# Interface mutations in a minibinder against a DUF4087 domain-containing protein

The binder covers a surface built mostly from loops on a DUF4087 domain-containing protein from Alphaproteobacteria. This surface includes two adjacent tyrosines, a proline–alanine pair, a strand tryptophan and a partly helical stretch in which aspartates lie beside methionines.

Target sequence: MMIRIAILFAAALGTAAHAETRCGWIDNPTPANWWLVDADGEWTIGMQGGYQAPGMDNMPDFSAGEWVETNGYYGYGCACMNVSTDAASMRITRIRSARSLPLRQCRNDRALPRR

Starting design, a 75-residue helical minibinder: QSYEEELREMLQAFYEDFKGLLPESRRLVVRWLVRMLKSKGFPPEDVIELAKEVKAEKEEDREEYVRLLREFLER

This is the structural model for those sequences.
């Protein structure tokens, strides 16, 4: 009577937080409240008195690029960001880098809300 | 408007937001303000000098604003 020993190698795919590029509207409509709005939805970067993503220091001054002031110095622009995310919470979980884009790049993207 | 008038207006506007915020949000707003001030080329000494002149109902709030500005300007 021979017992079959099946050795299951579970290949642990290294799911180290992969950097992914996400491009869309970068929103700062009120103090300390930040979102990235891309084709997949609204990603929370920061909220007053709550969540704040690691790596916010890696964001440039978006107001030096094409920036639409909707509330004093606050408003929105267009950006590409290199980030990690958590889709269950719709949060940016790390910002590695970010850059401002011309507004037309977001305006011409049919997957984004019109602005 | 003059360079000094622009800086004074910016500092006062952000102070009005700052004074109503909880501590961690205060840091976030000041960090963003410093990034904007550096981008516009305002010298750190001018920023601190004029930040001490913002109109504030509570001296401790102005003092914290200046302290955080100095902290982030030195980074």
């Amino acid at each position: 009577m021979m017992i079959r020993i099946a050795i299951l190698f579970a290949a642990a795919l290294g799911t180290a937080a992969h950097a992914e590029t996400r491009c869309g509207w970068i929103d700062n409509p009120t103090p300390a409240n930040w979102w990235l709005v891309d084709a997949d939805g609204e990603w929370t970067i920061g909220m007053q008195g709550g969540y704040q993503a690691p790596g916010m220091d890696n964001m440039p001054d978006f107001s030096a690029g094409e920036w639409v002031e909707t509330n004093g110095y606050y408003g929105y622009g267009c950006a590409c960001m290199n980030v990690s995310t958590d889709a269950a919470s719709m949060r940016i979980t790390r910002i590695r880098s970010a850059r401002s884009l011309p507004l037309r790049q977001c305006r011409n993207d049919r997957a984004l809300p019109r602005r | 408007q003059s360079y000094e008038e622009e800086l004074r207006e910016m500092l006062q506007a952000f102070y009005e937001d700052f004074k109503g915020l909880l501590p961690e949000s205060r840091r976030l707003v000041v960090r963003w303000l410093v990034r904007m001030l550096k981008s516009k080329g305002f010298p750190p000494e001018d920023v601190i000098e004029l930040a001490k002149e913002v109109k504030a109902e509570k001296e401790e709030d102005r003092e914290e604003y200046v302290r955080l500005l100095r902290e982030f300007l030195e980074r």

All structures and outcomes here are computed, so each change in binding is a prediction and not a measurement. Every variant is made from the current lead, initially the starting design, and compared with it.

## 1. L22R and R31Q

With L22R in a binder loop and R31Q in helix 2, predicted binding is reduced. In the current lead, Leu22 grazes target Gly49 and Arg31 forms a salt bridge with target Asp57. The variant cannot be placed reliably on the target, so its contacts are unknown, and neither mutation can be blamed alone.

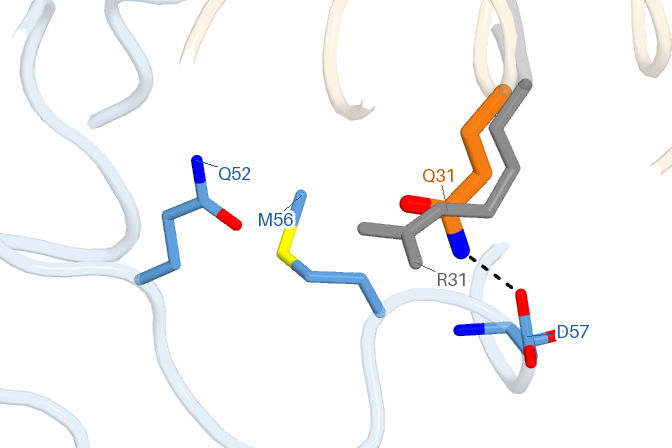
R31Q near target Gln52, Met56 and Asp57, with the old side chain in gray, the new one in orange and target residues in blue. Dashes in these pictures mark polar contacts in a single prediction; a bond that most other predictions lack is treated as absent in the text.

## 2. D17N

The predicted effect of D17N, in helix 1, is strongly negative. Binder Asp17 lies against target Pro31 and Tyr74 and hydrogen-bonds to the tyrosine. Asparagine is nearly the same size yet yields no dependable complex, which suggests that the charged carboxylate, a stronger hydrogen-bond acceptor than an amide, matters here.

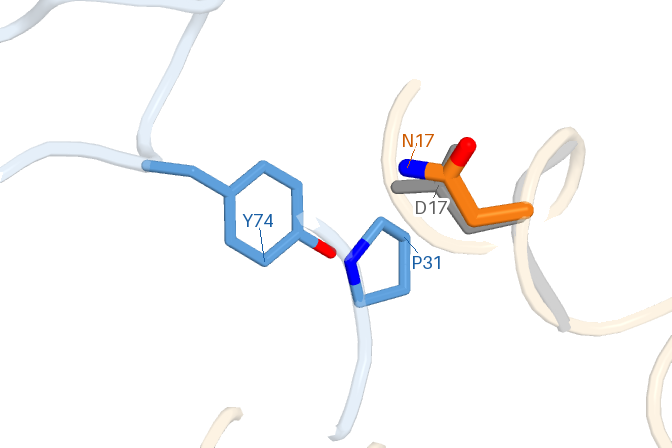
D17N, overlaid on the current lead's pose, beside target Pro31 and Tyr74.

## 3. F14I and R31E

Combining F14I in helix 1 with R31E in helix 2 makes the design far less likely to bind, by the model. Binder Phe14 originally rests against target Tyr73, and the variant's position is uncertain. Isoleucine may fit that ring poorly, and glutamate may repel target Asp57, but the two effects cannot be separated.

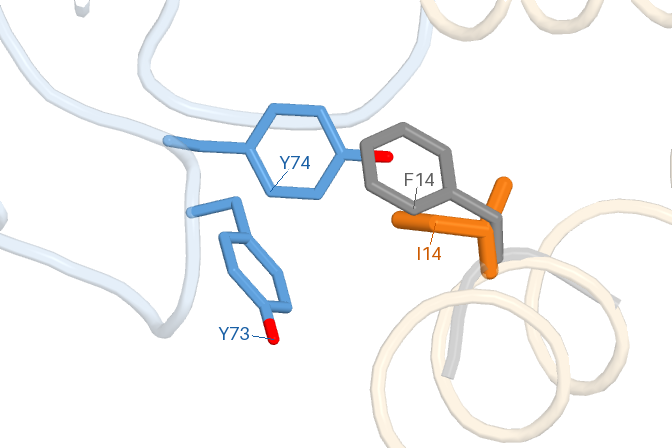
F14I, superimposed on the current lead's pose, with target Tyr73 and Tyr74.

## 4. S39M

S39M, in helix 2, sharply reduces predicted binding. Binder Ser39 touches target Asp61 and hydrogen-bonds to it. Methionine is larger and has no hydroxyl to offer, which may explain why no clear binding mode emerges.

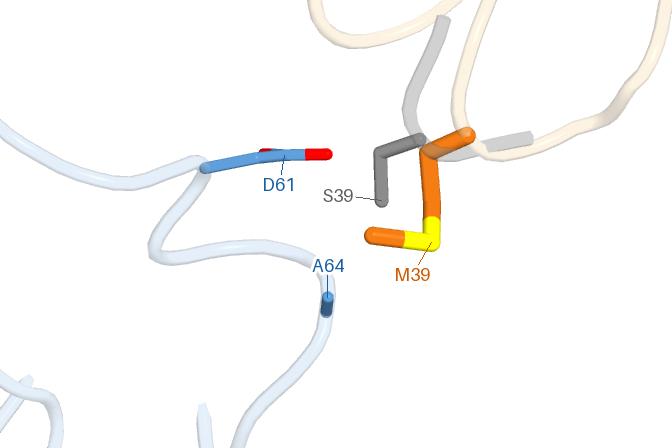
S39M beside target Asp61 and Ala64.

## 5. D17V

D17V has a large negative predicted effect, and the binder's placement is unresolved. Valine could in principle contact target Pro31, but its side chain cannot hydrogen-bond to target Tyr74. Nonpolar contact alone appears insufficient at this position.

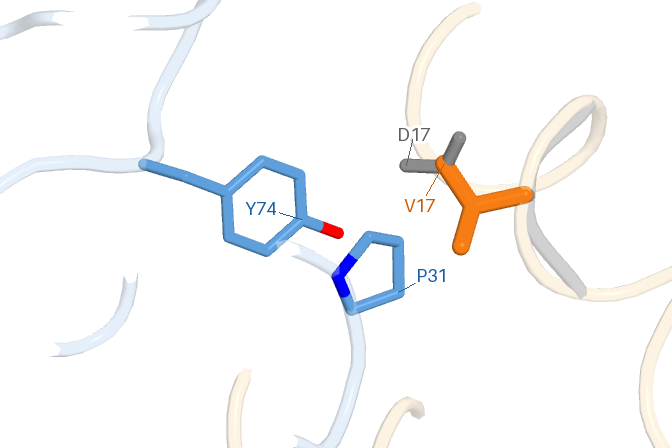
D17V, laid onto the current lead's pose, near target Pro31 and Tyr74.

## 6. D17L and S39K

Predicted binding falls steeply when D17L and S39K are made together. The pair replaces the binder's hydrogen-bond partners for target Tyr74 and Asp61, and no trustworthy interface remains. Lysine might be expected to suit an aspartate, but its own effect cannot be read while Asp17 is also missing.

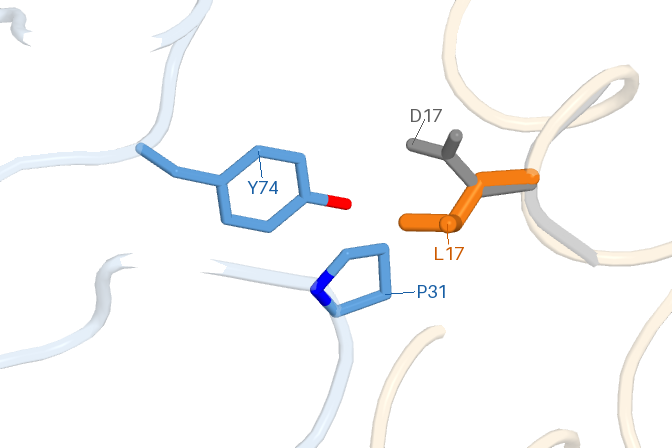
D17L, overlaid on the current lead's pose, with target Pro31 and Tyr74.

## 7. W32D

By the model, W32D in helix 2 leaves the design much less likely to bind. Binder Trp32 sits against target Trp34, Asp61 and Phe62, whereas the variant has no well-defined position. One plausible cause is a negative charge placed close to target Asp61, in surroundings partly shielded from water.

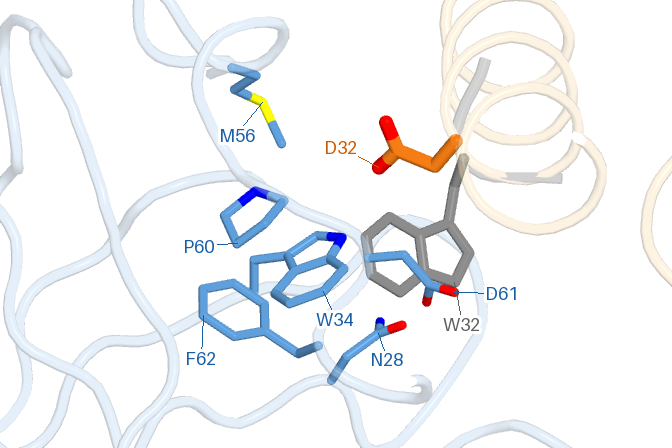
W32D, superimposed on the current lead's pose, among target Asn28, Trp34, Asp61 and Phe62.

## 8. M36Y

M36Y, also in helix 2, greatly reduces predicted binding. Binder Met36 contacts both Asp61 and Tyr73 of the target. The variant gives no reliable complex, perhaps because a rigid ring cannot follow the space that flexible methionine fills.

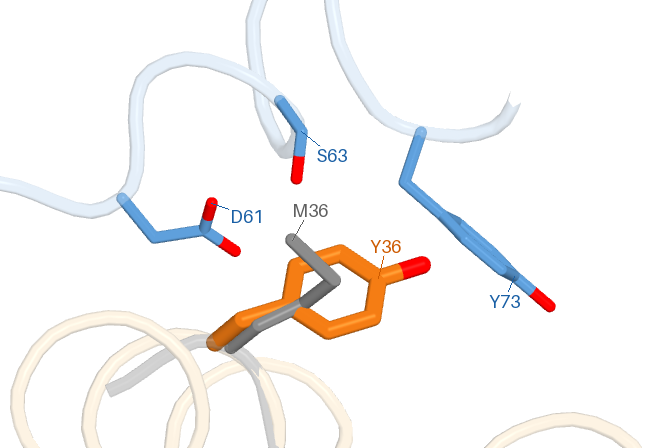
M36Y, laid onto the current lead's pose, near target Asp61, Ser63 and Tyr73.

## 9. L21F

For the loop mutation L21F, the predicted effect is strongly negative. Binder Leu21 leans on target Gln48, and the contacts of its replacement cannot be assigned. Both side chains are hydrophobic, so size or shape is the likelier problem.

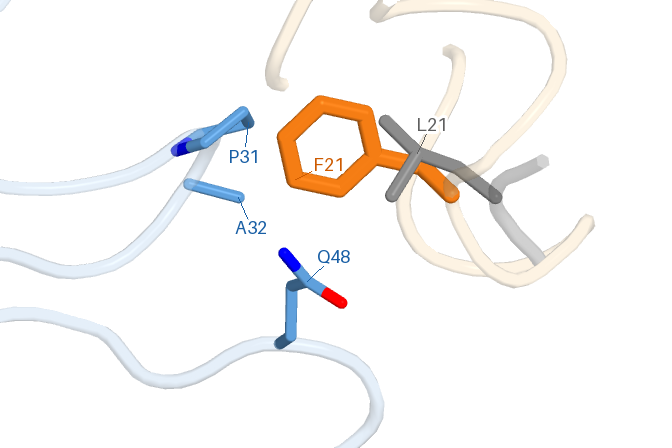
L21F, overlaid on the current lead's pose, beside target Pro31, Ala32 and Gln48.

## 10. V29M

V29M, in helix 2, leaves predicted binding essentially unchanged. Binder Val29 contacts target Pro31 and Ala32, while methionine only brushes target Tyr74. Elsewhere, binder Phe14, Leu21 and Leu22 gain contact with target Tyr74, Pro31 and Gly49, respectively, and binder Asp17 loses its packing against Tyr74. These shifts may offset one another, and the mutation is not kept.

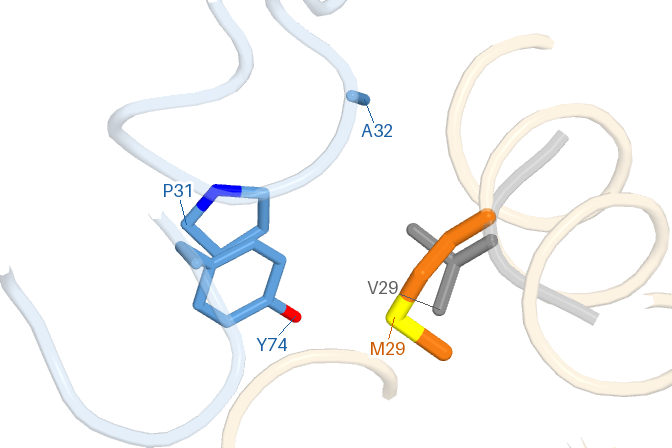
V29M with target Pro31, Ala32 and Tyr74.

## 11. M10L

Predicted binding is greatly reduced by M10L in helix 1. Binder Met10 lies against target Tyr73, and with leucine the model settles on no convincing arrangement. The shorter, branched side chain may be unable to meet the ring in the same way.

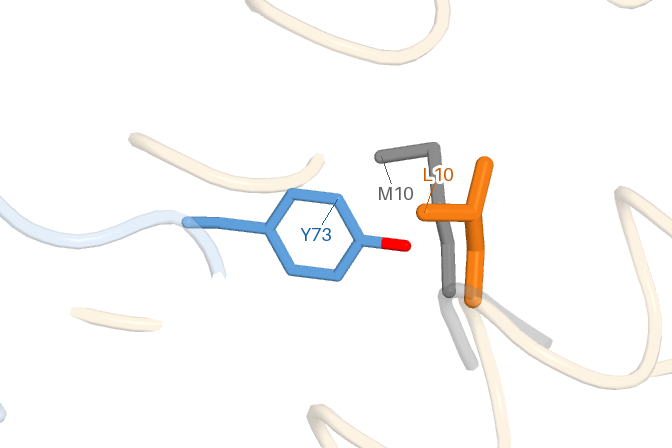
M10L beside target Tyr73.

## 12. M36K

M36K makes the design less likely to bind, by the model, though the drop is smaller than with M36Y. No dependable contacts replace those of binder Met36 with target Asp61 and Tyr73. Lysine is flexible and complements the aspartate, but its charged tip may be a poor substitute for methionine's nonpolar packing.

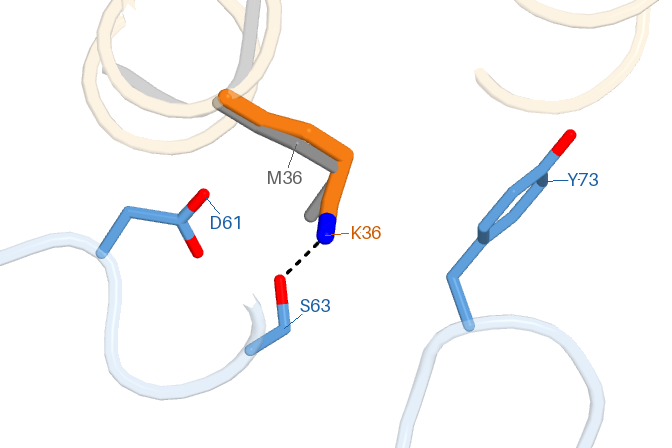
M36K near target Asp61, Ser63 and Tyr73.

## 13. K52R

The predicted effect of K52R, in helix 3, is about neutral. Neither side chain makes persistent contact with the target, and the positive charge is conserved. The starting design remains the current lead.

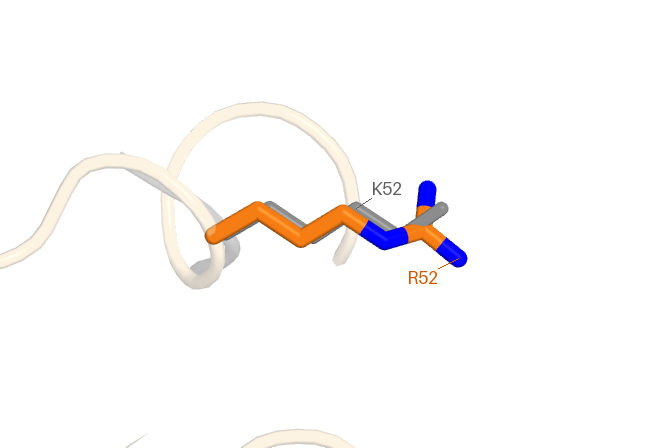
K52R, with no target residue close enough to be drawn.

## 14. L28V

L28V, in helix 2, greatly improves predicted binding, and this variant becomes the current lead. Valine keeps the same target partners as leucine, namely Ala32, Gln52 and Met56, while binder Arg31 gains contact with Met56. A smaller side chain may let the helix seat more comfortably, although so modest a change in contacts does not fully explain the gain.

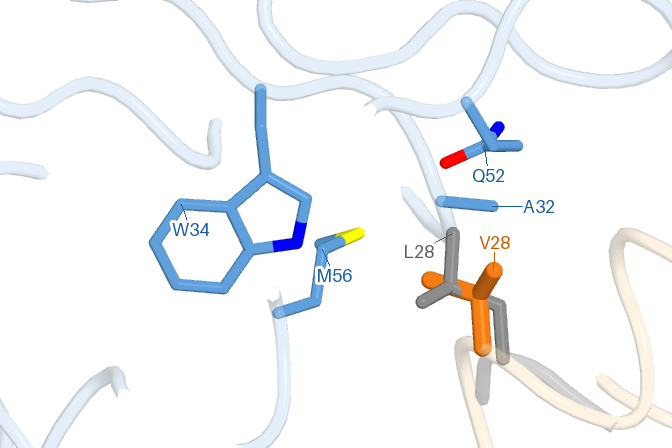
L28V among target Ala32, Trp34, Gln52 and Met56.

## 15. W32Q

Added to L28V, W32Q has a strongly positive predicted effect and is carried forward. The tryptophan's contacts with target Trp34, Asp61 and Phe62 give way to a hydrogen bond from glutamine to target Asn28. Binder Arg31 loses its contact with target Met56, and binder Arg35 loses its hydrogen bonds to the backbone of target Asp57 and Met59.

The contrast with W32D, which was made before L28V, suggests that the ring is dispensable but its replacement matters. Glutamine is longer than aspartate, can donate a hydrogen bond and brings no negative charge toward target Asp61.

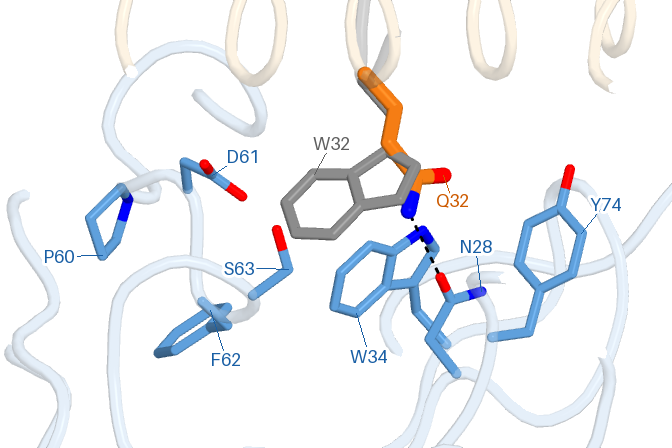
W32Q among target Asn28, Trp34, Asp61 and Phe62.

## 16. S25Y and V28H

Together, the helix 2 mutations S25Y and V28H sharply reduce predicted binding and are not retained. In the current lead, Ser25 hydrogen-bonds to the backbone of target Gly49, and Val28 meets target Ala32, Gln52 and Met56. The variant cannot be positioned with confidence. Either new ring could crowd the target surface, and their contributions are not separable.

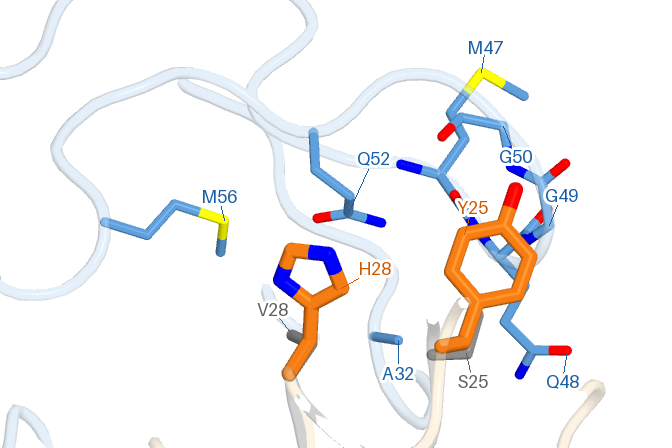
S25Y and V28H, laid onto the current lead's pose, near target Ala32, Gly49, Gln52 and Met56.

## 17. R31G and P43R

With R31G in helix 2 and P43R in a loop, predicted binding is improved, and both mutations are kept. Binder position 31 gives up its salt bridge and now only skims target Asp57, while position 43 has no lasting target contact before or after. Binder Arg35 gains a salt bridge to Asp57 and recovers its hydrogen bond to the backbone of target Met59. Binder Gln32 also comes to rest against target Trp34. Removing Arg31 may leave Asp57 freer to pair with Arg35, but neither mutation is tested alone.

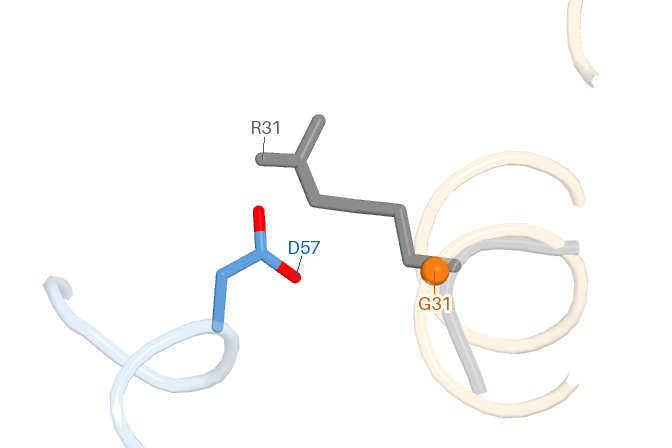
R31G beside target Asp57.

## The final design

The best design overall is variant 17, which carries L28V, R31G, W32Q and P43R. Its predicted binding is greatly improved over the start, and its interface is modelled with confidence.

Final sequence: QSYEEELREMLQAFYEDFKGLLPESRRVVVGQLVRMLKSKGFRPEDVIELAKEVKAEKEEDREEYVRLLREFLER

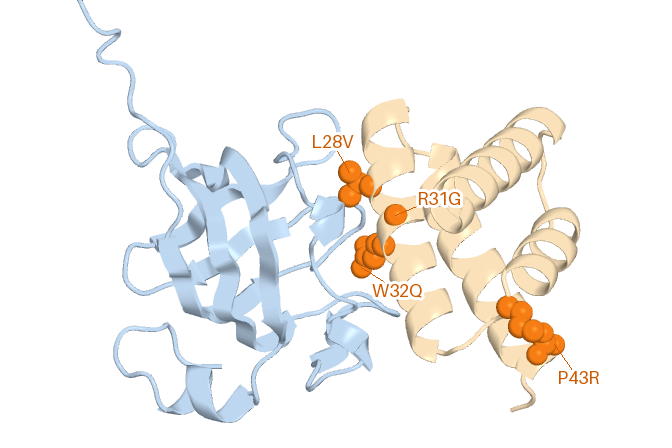
The final complex, with the target in pale blue, the binder in pale orange and the side chains that differ from the start as orange spheres.

## What the target wants from a binder

Around the target's tyrosines, the predictions favor nonpolar packing beside a specific hydrogen bond. Binder Met10, Ala13, Phe14 and Met36 gather around target Tyr73, and flexible methionine is preferred to the alternatives tried at positions 10 and 36. Binder Asp17 hydrogen-bonds to target Tyr74, and every variant lacking it fares far worse in the model.

Against the target's loops and Met56, the predictions favor compact or aliphatic side chains. Binder Leu21 meets target Gln48, Ser25 bonds to the backbone of target Gly49, and Val28 fits against target Ala32, Gln52 and Met56. Binder position 29 accepts valine or methionine. Position 32 does best with neutral, polar glutamine, which reaches target Asn28 and Trp34.

Along the acidic stretch, the favored arrangement pairs binder Ser39 with target Asp61, and binder Arg35 and Arg75 with target Asp57. A further arginine at position 31 is not required in the final design.

The predictions argue against aspartate at binder position 32, aromatic rings at 21 or 36, lysine at 36, leucine at 10 and methionine at 39. They also disfavor enlarging positions 25 and 28 together.